# Reading the interface of a minibinder for replication factor-A protein 1

The target is a replication factor-A protein 1 N-terminal domain-containing protein from Euteleosteomorpha: MTNMLTKGAIEALTKGSKDLQNPILQLVNIRKIDGGSGPARFRLMMSDGQHSMSSFMLSTQLNPMAEDNQLAPNCICQLKRNVTNVLKDGRLVVVILDMEVVKSADEVAGKIGEPTPYVEGQSKAPQSAPNPSVHPLQPQNGNYVPSEGIQTP

The starting design is an 88-residue minibinder: SIFSGLELSEEDIREFLDLNRRYRKVERGEIKDDEEQEVLAIKLGELFIRVLDSNGVKMDFNKYTFTFDGIMEILREIFRDYIPKDEQ

Predicted structure:
């Protein structure tokens, strides 16, 4: 099977790399999260072939993809629109706002590569928790963001 | 500010007020479950993006990282007029 996954995408997402565009990832696992009232919510573990990460969350507007069984393990997806949230303790959560299944699970022979879980700060990431002396905004393609609520590691 | 004068739906206002109360519970240590905090952060981001999208504000979210406190500060500014005094 030709490896179509975007190499290094998991690490790049955790570091907020501006060079990452529409990464192609393999779904490792999907599970429904216990919620209160409101729509169901799905957590995805995704792989770039080298690393995996379980902190992907599907926007509820994409729930039909999960409920119609388009998101079966091994399928290959391309993220079209996503945003990364940093929690108070420094953990990252990637919200998938738009995504396309580019190969269904039955079109893929199996797991691509031997991905290992990515643990921020334990994979020799040059970025650890945000440094208080460094301002949170990373340069990105020159777009102006006038809010202190938007940060780049 | 591109966040000025946004049209806000009643449903989004109600959701913001609920999320603001949950955020304050996280700040006070009353919500400790990791997954619950993650869902809260996701809902905050989705509300922000939904408000911007419904008002035609263009932003390439792929290029930005939101912080939990930062996105909440933006939302409190956007929804400022609807926050009860005892919750500000």
């Amino acid at each position: 099977m030709t490896n179509m996954l975007t190499k290094g995408a998991i690490e790049a997402l955790t570091k907020g790399s501006k060079d990452l565009q529409n990464p192609i990832l393999q779904l490792v696992n999907i599970r429904k999260i216990d919620g209160g009232s409101g729509p169901a919510r799905f957590r995805l573990m995704m792989s770039d072939g080298q690393h995996s990460m379980s902190s992907f969350m599907l926007s509820t507007q994409l729930n039909p993809m999960a409920e119609d069984n388009q998101l079966a393990p091994n399928c290959i997806c391309q993220l079209k629109r996503n945003v990364t949230n940093v929690l108070k303790d420094g953990r990252l959560v990637v919200v998938i706002l738009d995504m396309e299944v580019v190969k269904s699970a039955d079109e893929v022979a199996g797991k691509i590569g031997e991905p290992t879980p990515y643990v921020e700060g334990q994979s020799k990431a040059p970025q650890s928790a945000p440094n208080p002396s460094v301002h949170p905004l990373q340069p990105q393609n020159g777009n102006y963001v006038p809010s202190e609520g938007i940060q780049t590691p | 500010s591109i966040f000025s004068g946004l049209e806000l739906s009643e449903e989004d206002i109600r959701e913001f007020l609920d999320l603001n109360r949950r955020y304050r519970k996280v700040e006070r240590g009353e919500i400790k479950d990791d997954e619950e905090q993650e869902v809260l952060a996701i809902k905050l981001g989705e509300l922000f993006i939904r408000v911007l999208d419904s008002n035609g504000v263009k932003m390439d979210f792929n290029k930005y990282t939101f912080t939990f406190d930062g996105i909440m500060e933006i939302l409190r500014e956007i929804f400022r007029d609807y926050i009860p005094k005892d919750e500000q």

The site lies mostly on the target's β-strands, where nonpolar M57, V83, L87, V93, V95 and L97 sit among basic R31, R41, R43, R81 and R91. The binder meets it with helix 2, the following loop and the start of helix 3. All structures and effects here are computed rather than measured, with each outcome reflecting how a predicted interface is rated.

Each variant is made from the current lead, the best design up to that point, and compared with it.

## 1. V26P/E46K/F66L

Problem: What does V26P/E46K/F66L do to the starting design?

Solution: It ranks far lower, and no reliable complex is predicted. Binder K46 puts a positive charge where E46 pairs with target R41, proline may distort helix 1, and L66 removes a ring from target V83 and I150. Any of these could contribute.

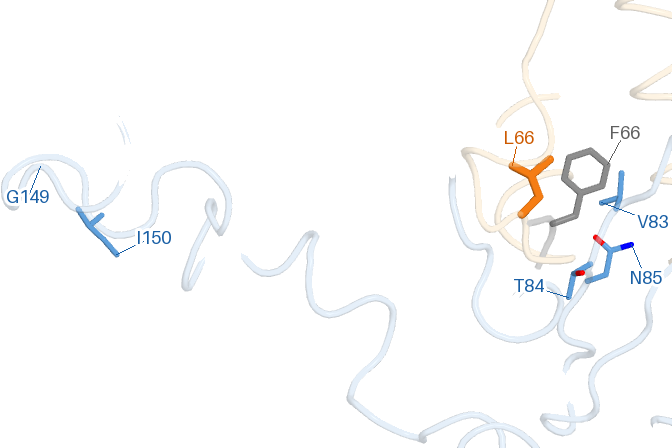
F66L is shown with the old side chain gray, the new one orange, and target residues including V83, T84 and I150 blue. In every panel, a dashed line is a polar contact in that particular model; a bond that most other predictions lack is treated as absent in the text.

## 2. I49E

Problem: How does I49E, an acid in helix 2, fare?

Solution: The modelled interface improves greatly, making this the current lead. Binder I49 rests against target V83 and L97; E49 keeps the L97 contact and forms a salt bridge with R81. Glutamate plausibly suits this border between nonpolar and basic surface, although the binder also repositions, so the bridge may not be the whole explanation.

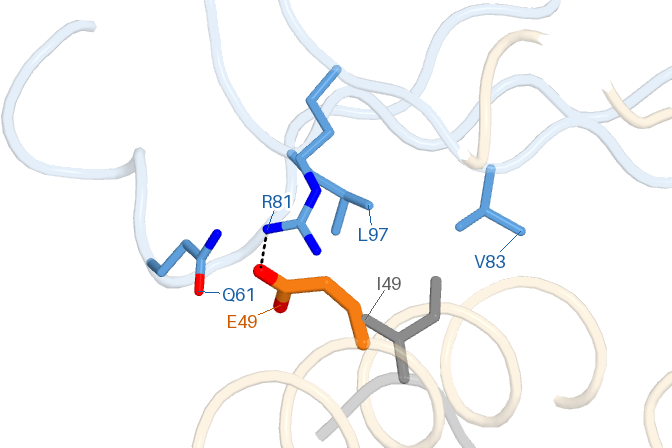
I49E is shown with target Q61, R81, V83 and L97.

## 3. E46D/F68L

Problem: What follows from the smaller side chains of E46D/F68L?

Solution: The pair is predicted to be very harmful, leaving the binder's placement uncertain. In the current lead, E46 reaches target R41, S59 and the T60 backbone, while binder F68 lies against target L87 and K88. Aspartate may be too short for that network, or leucine a poor substitute for the ring.

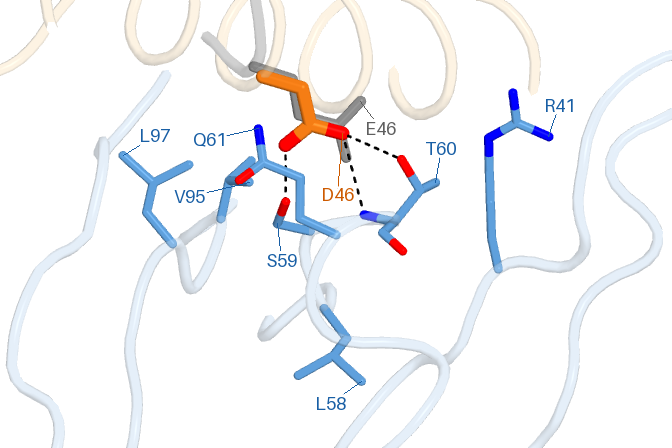
E46D appears beside target R41, S59 and T60.

## 4. E38W

Problem: What is the effect of E38W in helix 2?

Solution: Computed binding goes down sharply. Binder W38 touches target R43, M57, L87 and V93 but gives up the glutamate's salt bridge to R43. The binder shifts, and its D53 loses target R81. Added nonpolar contact apparently cannot repay the lost charge pairs.

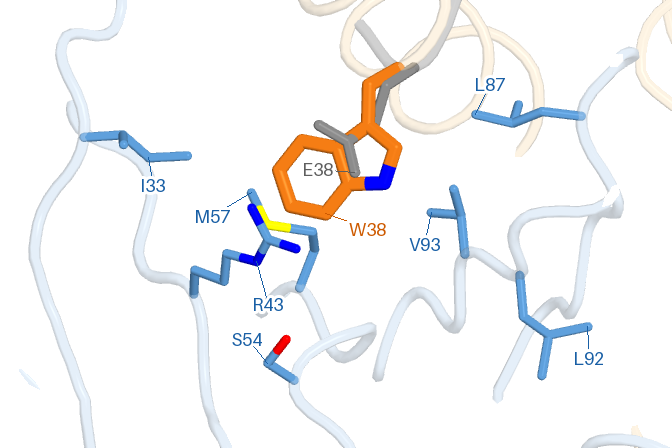
E38W is drawn among target R43, M57, L87 and V93.

## 5. D34K/I74Y

Problem: Where does D34K/I74Y, spanning helices 2 and 3, rank?

Solution: It ranks higher and becomes the current lead. Binder K34 keeps a backbone hydrogen bond to target R91, adds packing there, and removes a negative charge near target D89. Position 74 has no stable target contact before or after. As the binder moves, its E35 gains salt bridges to target R31 and R43. Relief of repulsion is plausible, but neither substitution is tested alone.

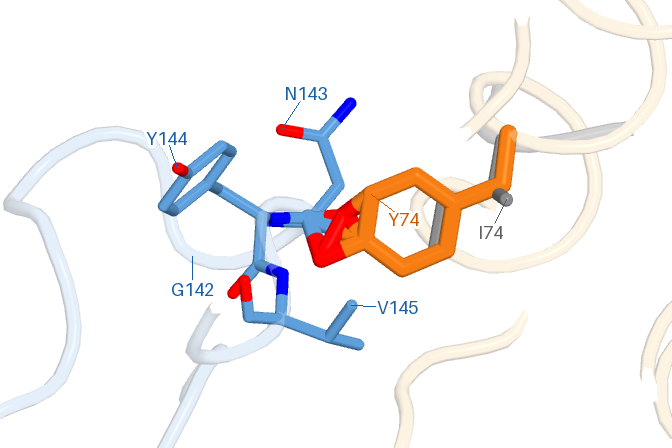
I74Y is shown with target G142 through V145, the old binder overlaid on the new pose.

## 6. E46Q/M59L/Y74R

Problem: How does the interface respond to E46Q/M59L/Y74R?

Solution: This is a much poorer predicted binder, with no dependable docking geometry. Binder M59 and Y74 have no lasting target contacts to lose, so suspicion falls on Q46, which lacks the charge to pair with target R41. The other substitutions cannot be excluded.

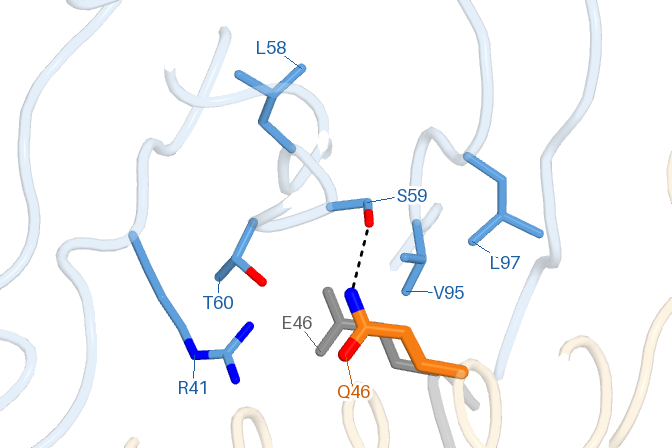
E46Q is pictured with target R41, S59, T60 and V95.

## 7. L44M/E49V/Y74I

Problem: Does L44M/E49V/Y74I move the ranking?

Solution: It ranks about level, so the current lead stays. Binder V49 retains target L97 but loses the R81 salt bridge, binder I74 meets target Y144, and position 44 still has no steady partner. The bridge appears dispensable in this combination.

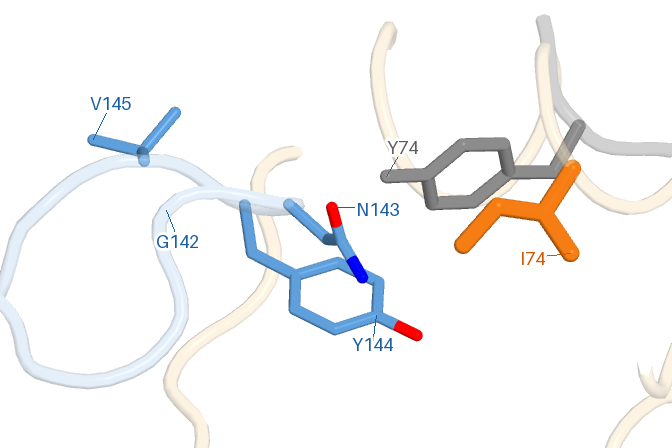
Y74I appears with target G142, N143, Y144 and V145.

## 8. I2L/V39A/E73Q

Problem: What comes of I2L/V39A/E73Q?

Solution: The modelled interface deteriorates. Trimming binder V39 in helix 2 removes its packing against target M57, and the repositioned binder loses the E35 salt bridges. New contacts from binder L2 and Q73, to target P136 and P132 respectively, seem insufficient compensation.

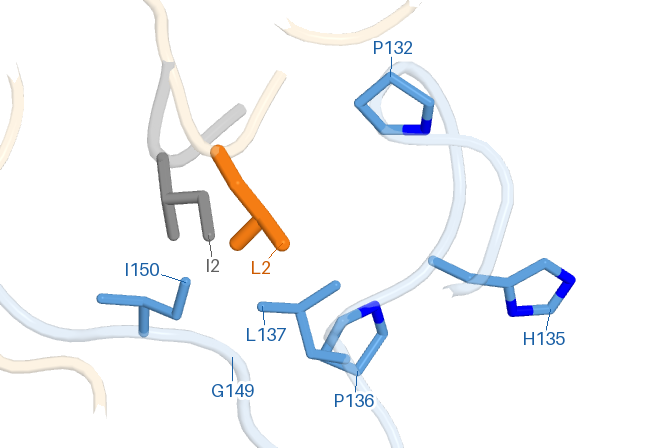
I2L is shown with target P132, P136 and I150, the old binder laid onto the new pose.

## 9. I2T/F66S

Problem: How do the polar loop substitutions I2T/F66S perform?

Solution: Computed binding drops steeply. Binder F66 covers target V83 while its backbone hydrogen-bonds to T84 and V86; S66 only grazes that strand. Binder I2 has little contact to lose. The ring may hold the loop in place for backbone pairing, although its role is not isolated.

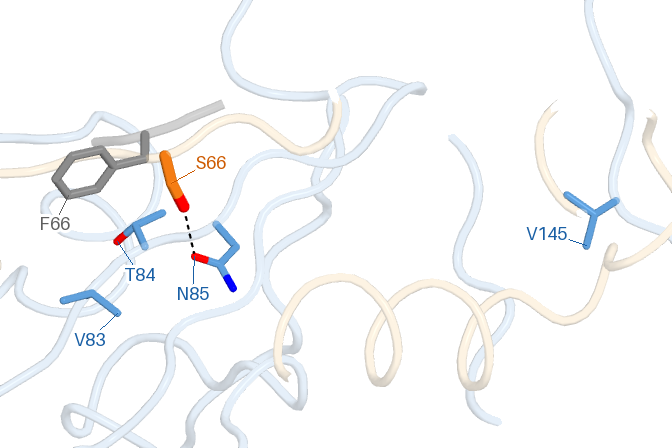
F66S is drawn beside target V83, T84 and N85.

## 10. E35Q/K58G

Problem: What happens when E35Q/K58G removes two charges?

Solution: The variant ranks lower. In helix 2, binder Q35 loses the salt bridges to target R31 and R43 and only brushes I33. In the loop, binder K58 scarcely reaches the target, though glycine could add unwanted flexibility. The lost charge pairs are the more visible explanation.

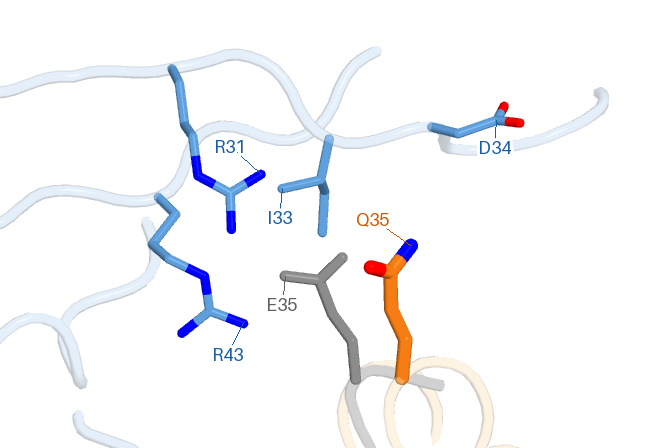
E35Q is shown with target R31, I33 and R43.

## 11. N55D/N62A

Problem: How does N55D/N62A, in helix 2 and the next loop, compare?

Solution: It is a far poorer predicted binder. Binder N62 hydrogen-bonds to the target backbone at K80 and N82, whereas A62 offers only a backbone link to N82. Position 55 has no steady target contact either way. Losing the amide at 62 may loosen the loop.

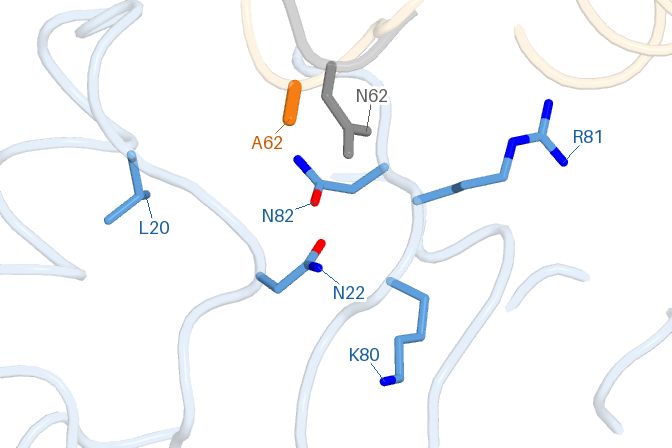
N62A appears alongside target K80, R81 and N82.

## 12. G45L/E49Q

Problem: What does G45L/E49Q do on neighbouring turns of helix 2?

Solution: The modelled interface deteriorates markedly. Binder L45 presses against target V83 and V95 where glycine makes little contact, and binder Q49 loses the salt bridge to target R81. Since variant 7 tolerates losing that bridge, leucine wedging the helix out of position is the likelier cause.

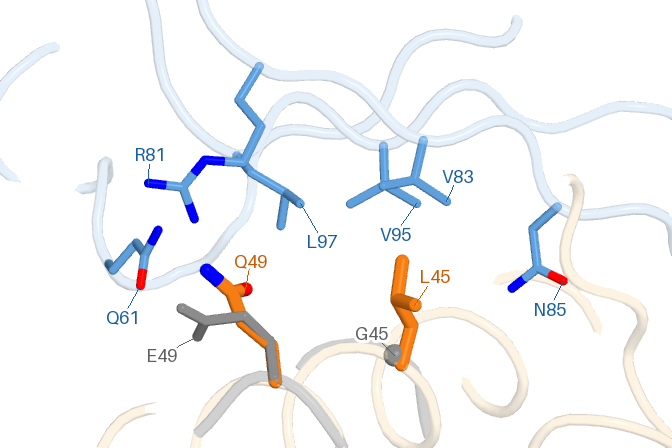
G45L/E49Q is shown with target R81, V83, V95 and L97, the old binder superimposed on the new pose.

## 13. I42A/L44M/E49V

Problem: What does I42A/L44M/E49V do along helix 2?

Solution: Computed binding goes up, and this becomes the current lead. Binder A42 only skims target M57, V93 and V95, against which I42 packs, but neighbouring binder A41 gains contact with target N85 and V93. Binder V49 rests on target V83 and L97, binder D53 takes over pairing with target R81, and binder M44 just reaches target N85.

Variant 7 also carries L44M/E49V without a gain, hinting that a smaller residue at 42 helps the helix settle. That variant differs at 74 too, so the credit remains uncertain.

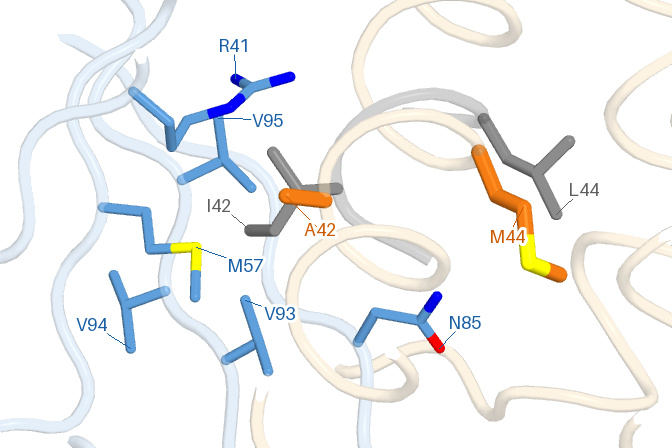
I42A and L44M are drawn with target M57, N85, V93 and V95.

## 14. M59I/F61Y

Problem: What is the result of M59I/F61Y in the loop?

Solution: The pair is predicted to be harmless but offers no gain, so it is not kept. Binder I59 loses the methionine's contact with target P136, while binder Y61 stays against target R81 and adds V83. Either aromatic ring seems to serve.

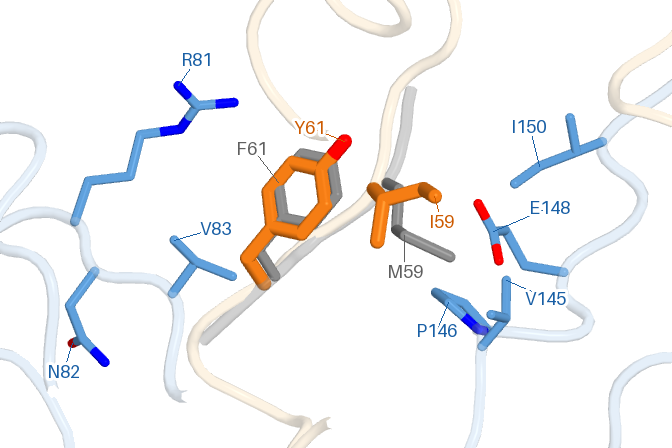
M59I/F61Y is pictured with target R81, V83 and I150.

## 15. D69Y

Problem: How does D69Y in helix 3 fare?

Solution: Computed binding is essentially unchanged, and the current lead stands. Binder D69 forms a salt bridge with target K88, whereas Y69 finds no stable partner. This single substitution suggests that the bridge contributes little.

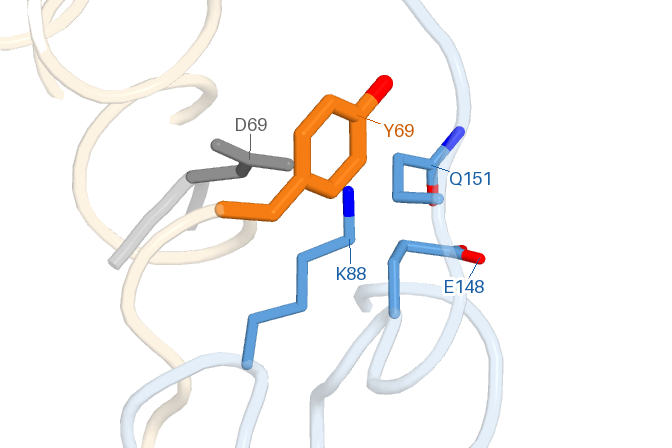
D69Y is shown with target K88, E148 and Q151.

## 16. I2R/Y74I

Problem: Where does I2R/Y74I place?

Solution: It ranks alongside the current lead and is not carried forward. Binder R2 gives up packing against target P136, and binder I74 loses the tyrosine's faint contact with target P132 through V134. Both contacts appear peripheral.

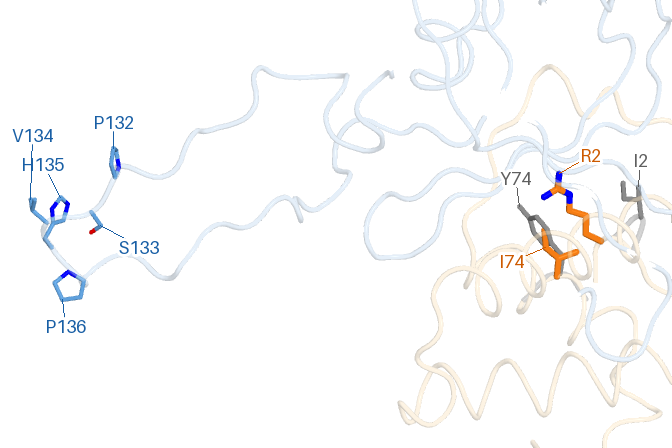
I2R/Y74I appears with target P132 through P136.

## 17. K43M/M59F

Problem: What effect does K43M/M59F have?

Solution: The modelled interface holds about steady, leaving the current lead in place. In helix 2, M43 loses the lysine's hydrogen bond to the target G35 backbone. In the binder loop, position 59 trades target P136 for V145. Neither original contact looks essential.

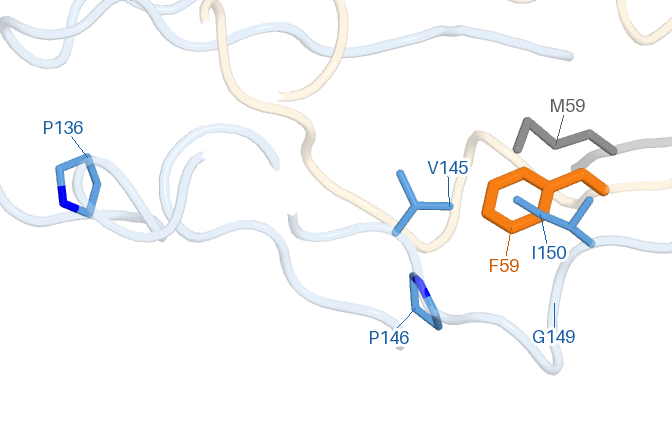
M59F is drawn with target P136, V145 and I150.

## 18. F3Y/T67Y

Problem: What do the two loop tyrosines of F3Y/T67Y bring?

Solution: Their predicted effect is neutral, and they are not adopted. Binder Y3 loses contact with target P136, while binder Y67 packs against target V86 and G142, where threonine makes only glancing contact. Extra contact need not raise the ranking.

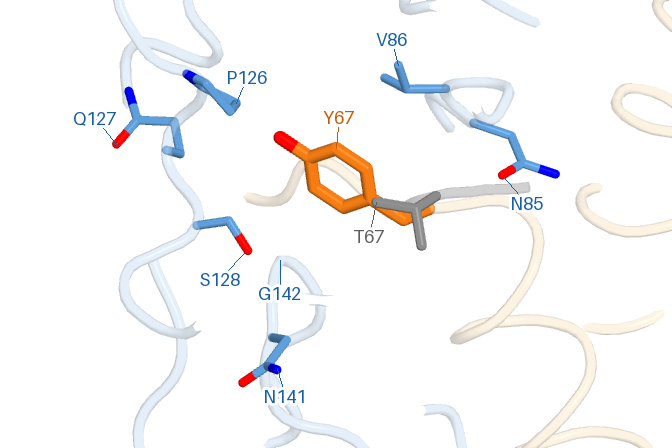
T67Y is shown with target N85, V86 and G142.

## What the predictions favor

The best design is variant 13, which carries D34K/I42A/L44M/I49V/I74Y relative to the start and ranks far above it: SIFSGLELSEEDIREFLDLNRRYRKVERGEIKDKEEQEVLAAKMGELFVRVLDSNGVKMDFNKYTFTFDGIMEYLREIFRDYIPKDEQ

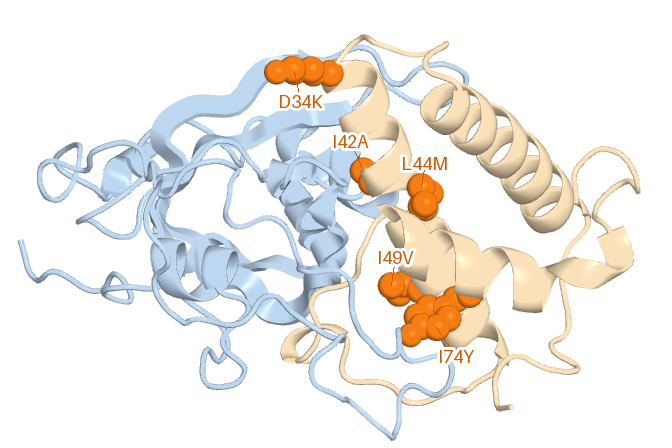
The final complex shows the target in pale blue and the binder in pale orange, with side chains that differ from the start as orange spheres.

The predictions favor a helix that offers acids to the target's arginines. Binder E35 pairs with target R31 and R43, binder E38 with target R43 and R91, and binder E46 with target R41. Every variant replacing one of these glutamates ranks lower, although only E38 is changed alone. Target R81 can take its acid from binder position 49 or 53.

Between these charges, compact binder side chains suit the nonpolar strands: V39, A41, A42, G45 and V49. Beyond the helix, the models favor keeping binder N62 for its hydrogen bonds, and aromatic F66 and F68, which combine packing with backbone pairing along the target strand. Binder positions 2, 3, 43, 59, 67, 69 and 74 look more permissive.

On this computed evidence, the changes to avoid are neutralizing, shortening or reversing the charge of the key glutamates, adding bulk at binder positions 38 or 45, and stripping the side chains that appear to hold the loop against the target.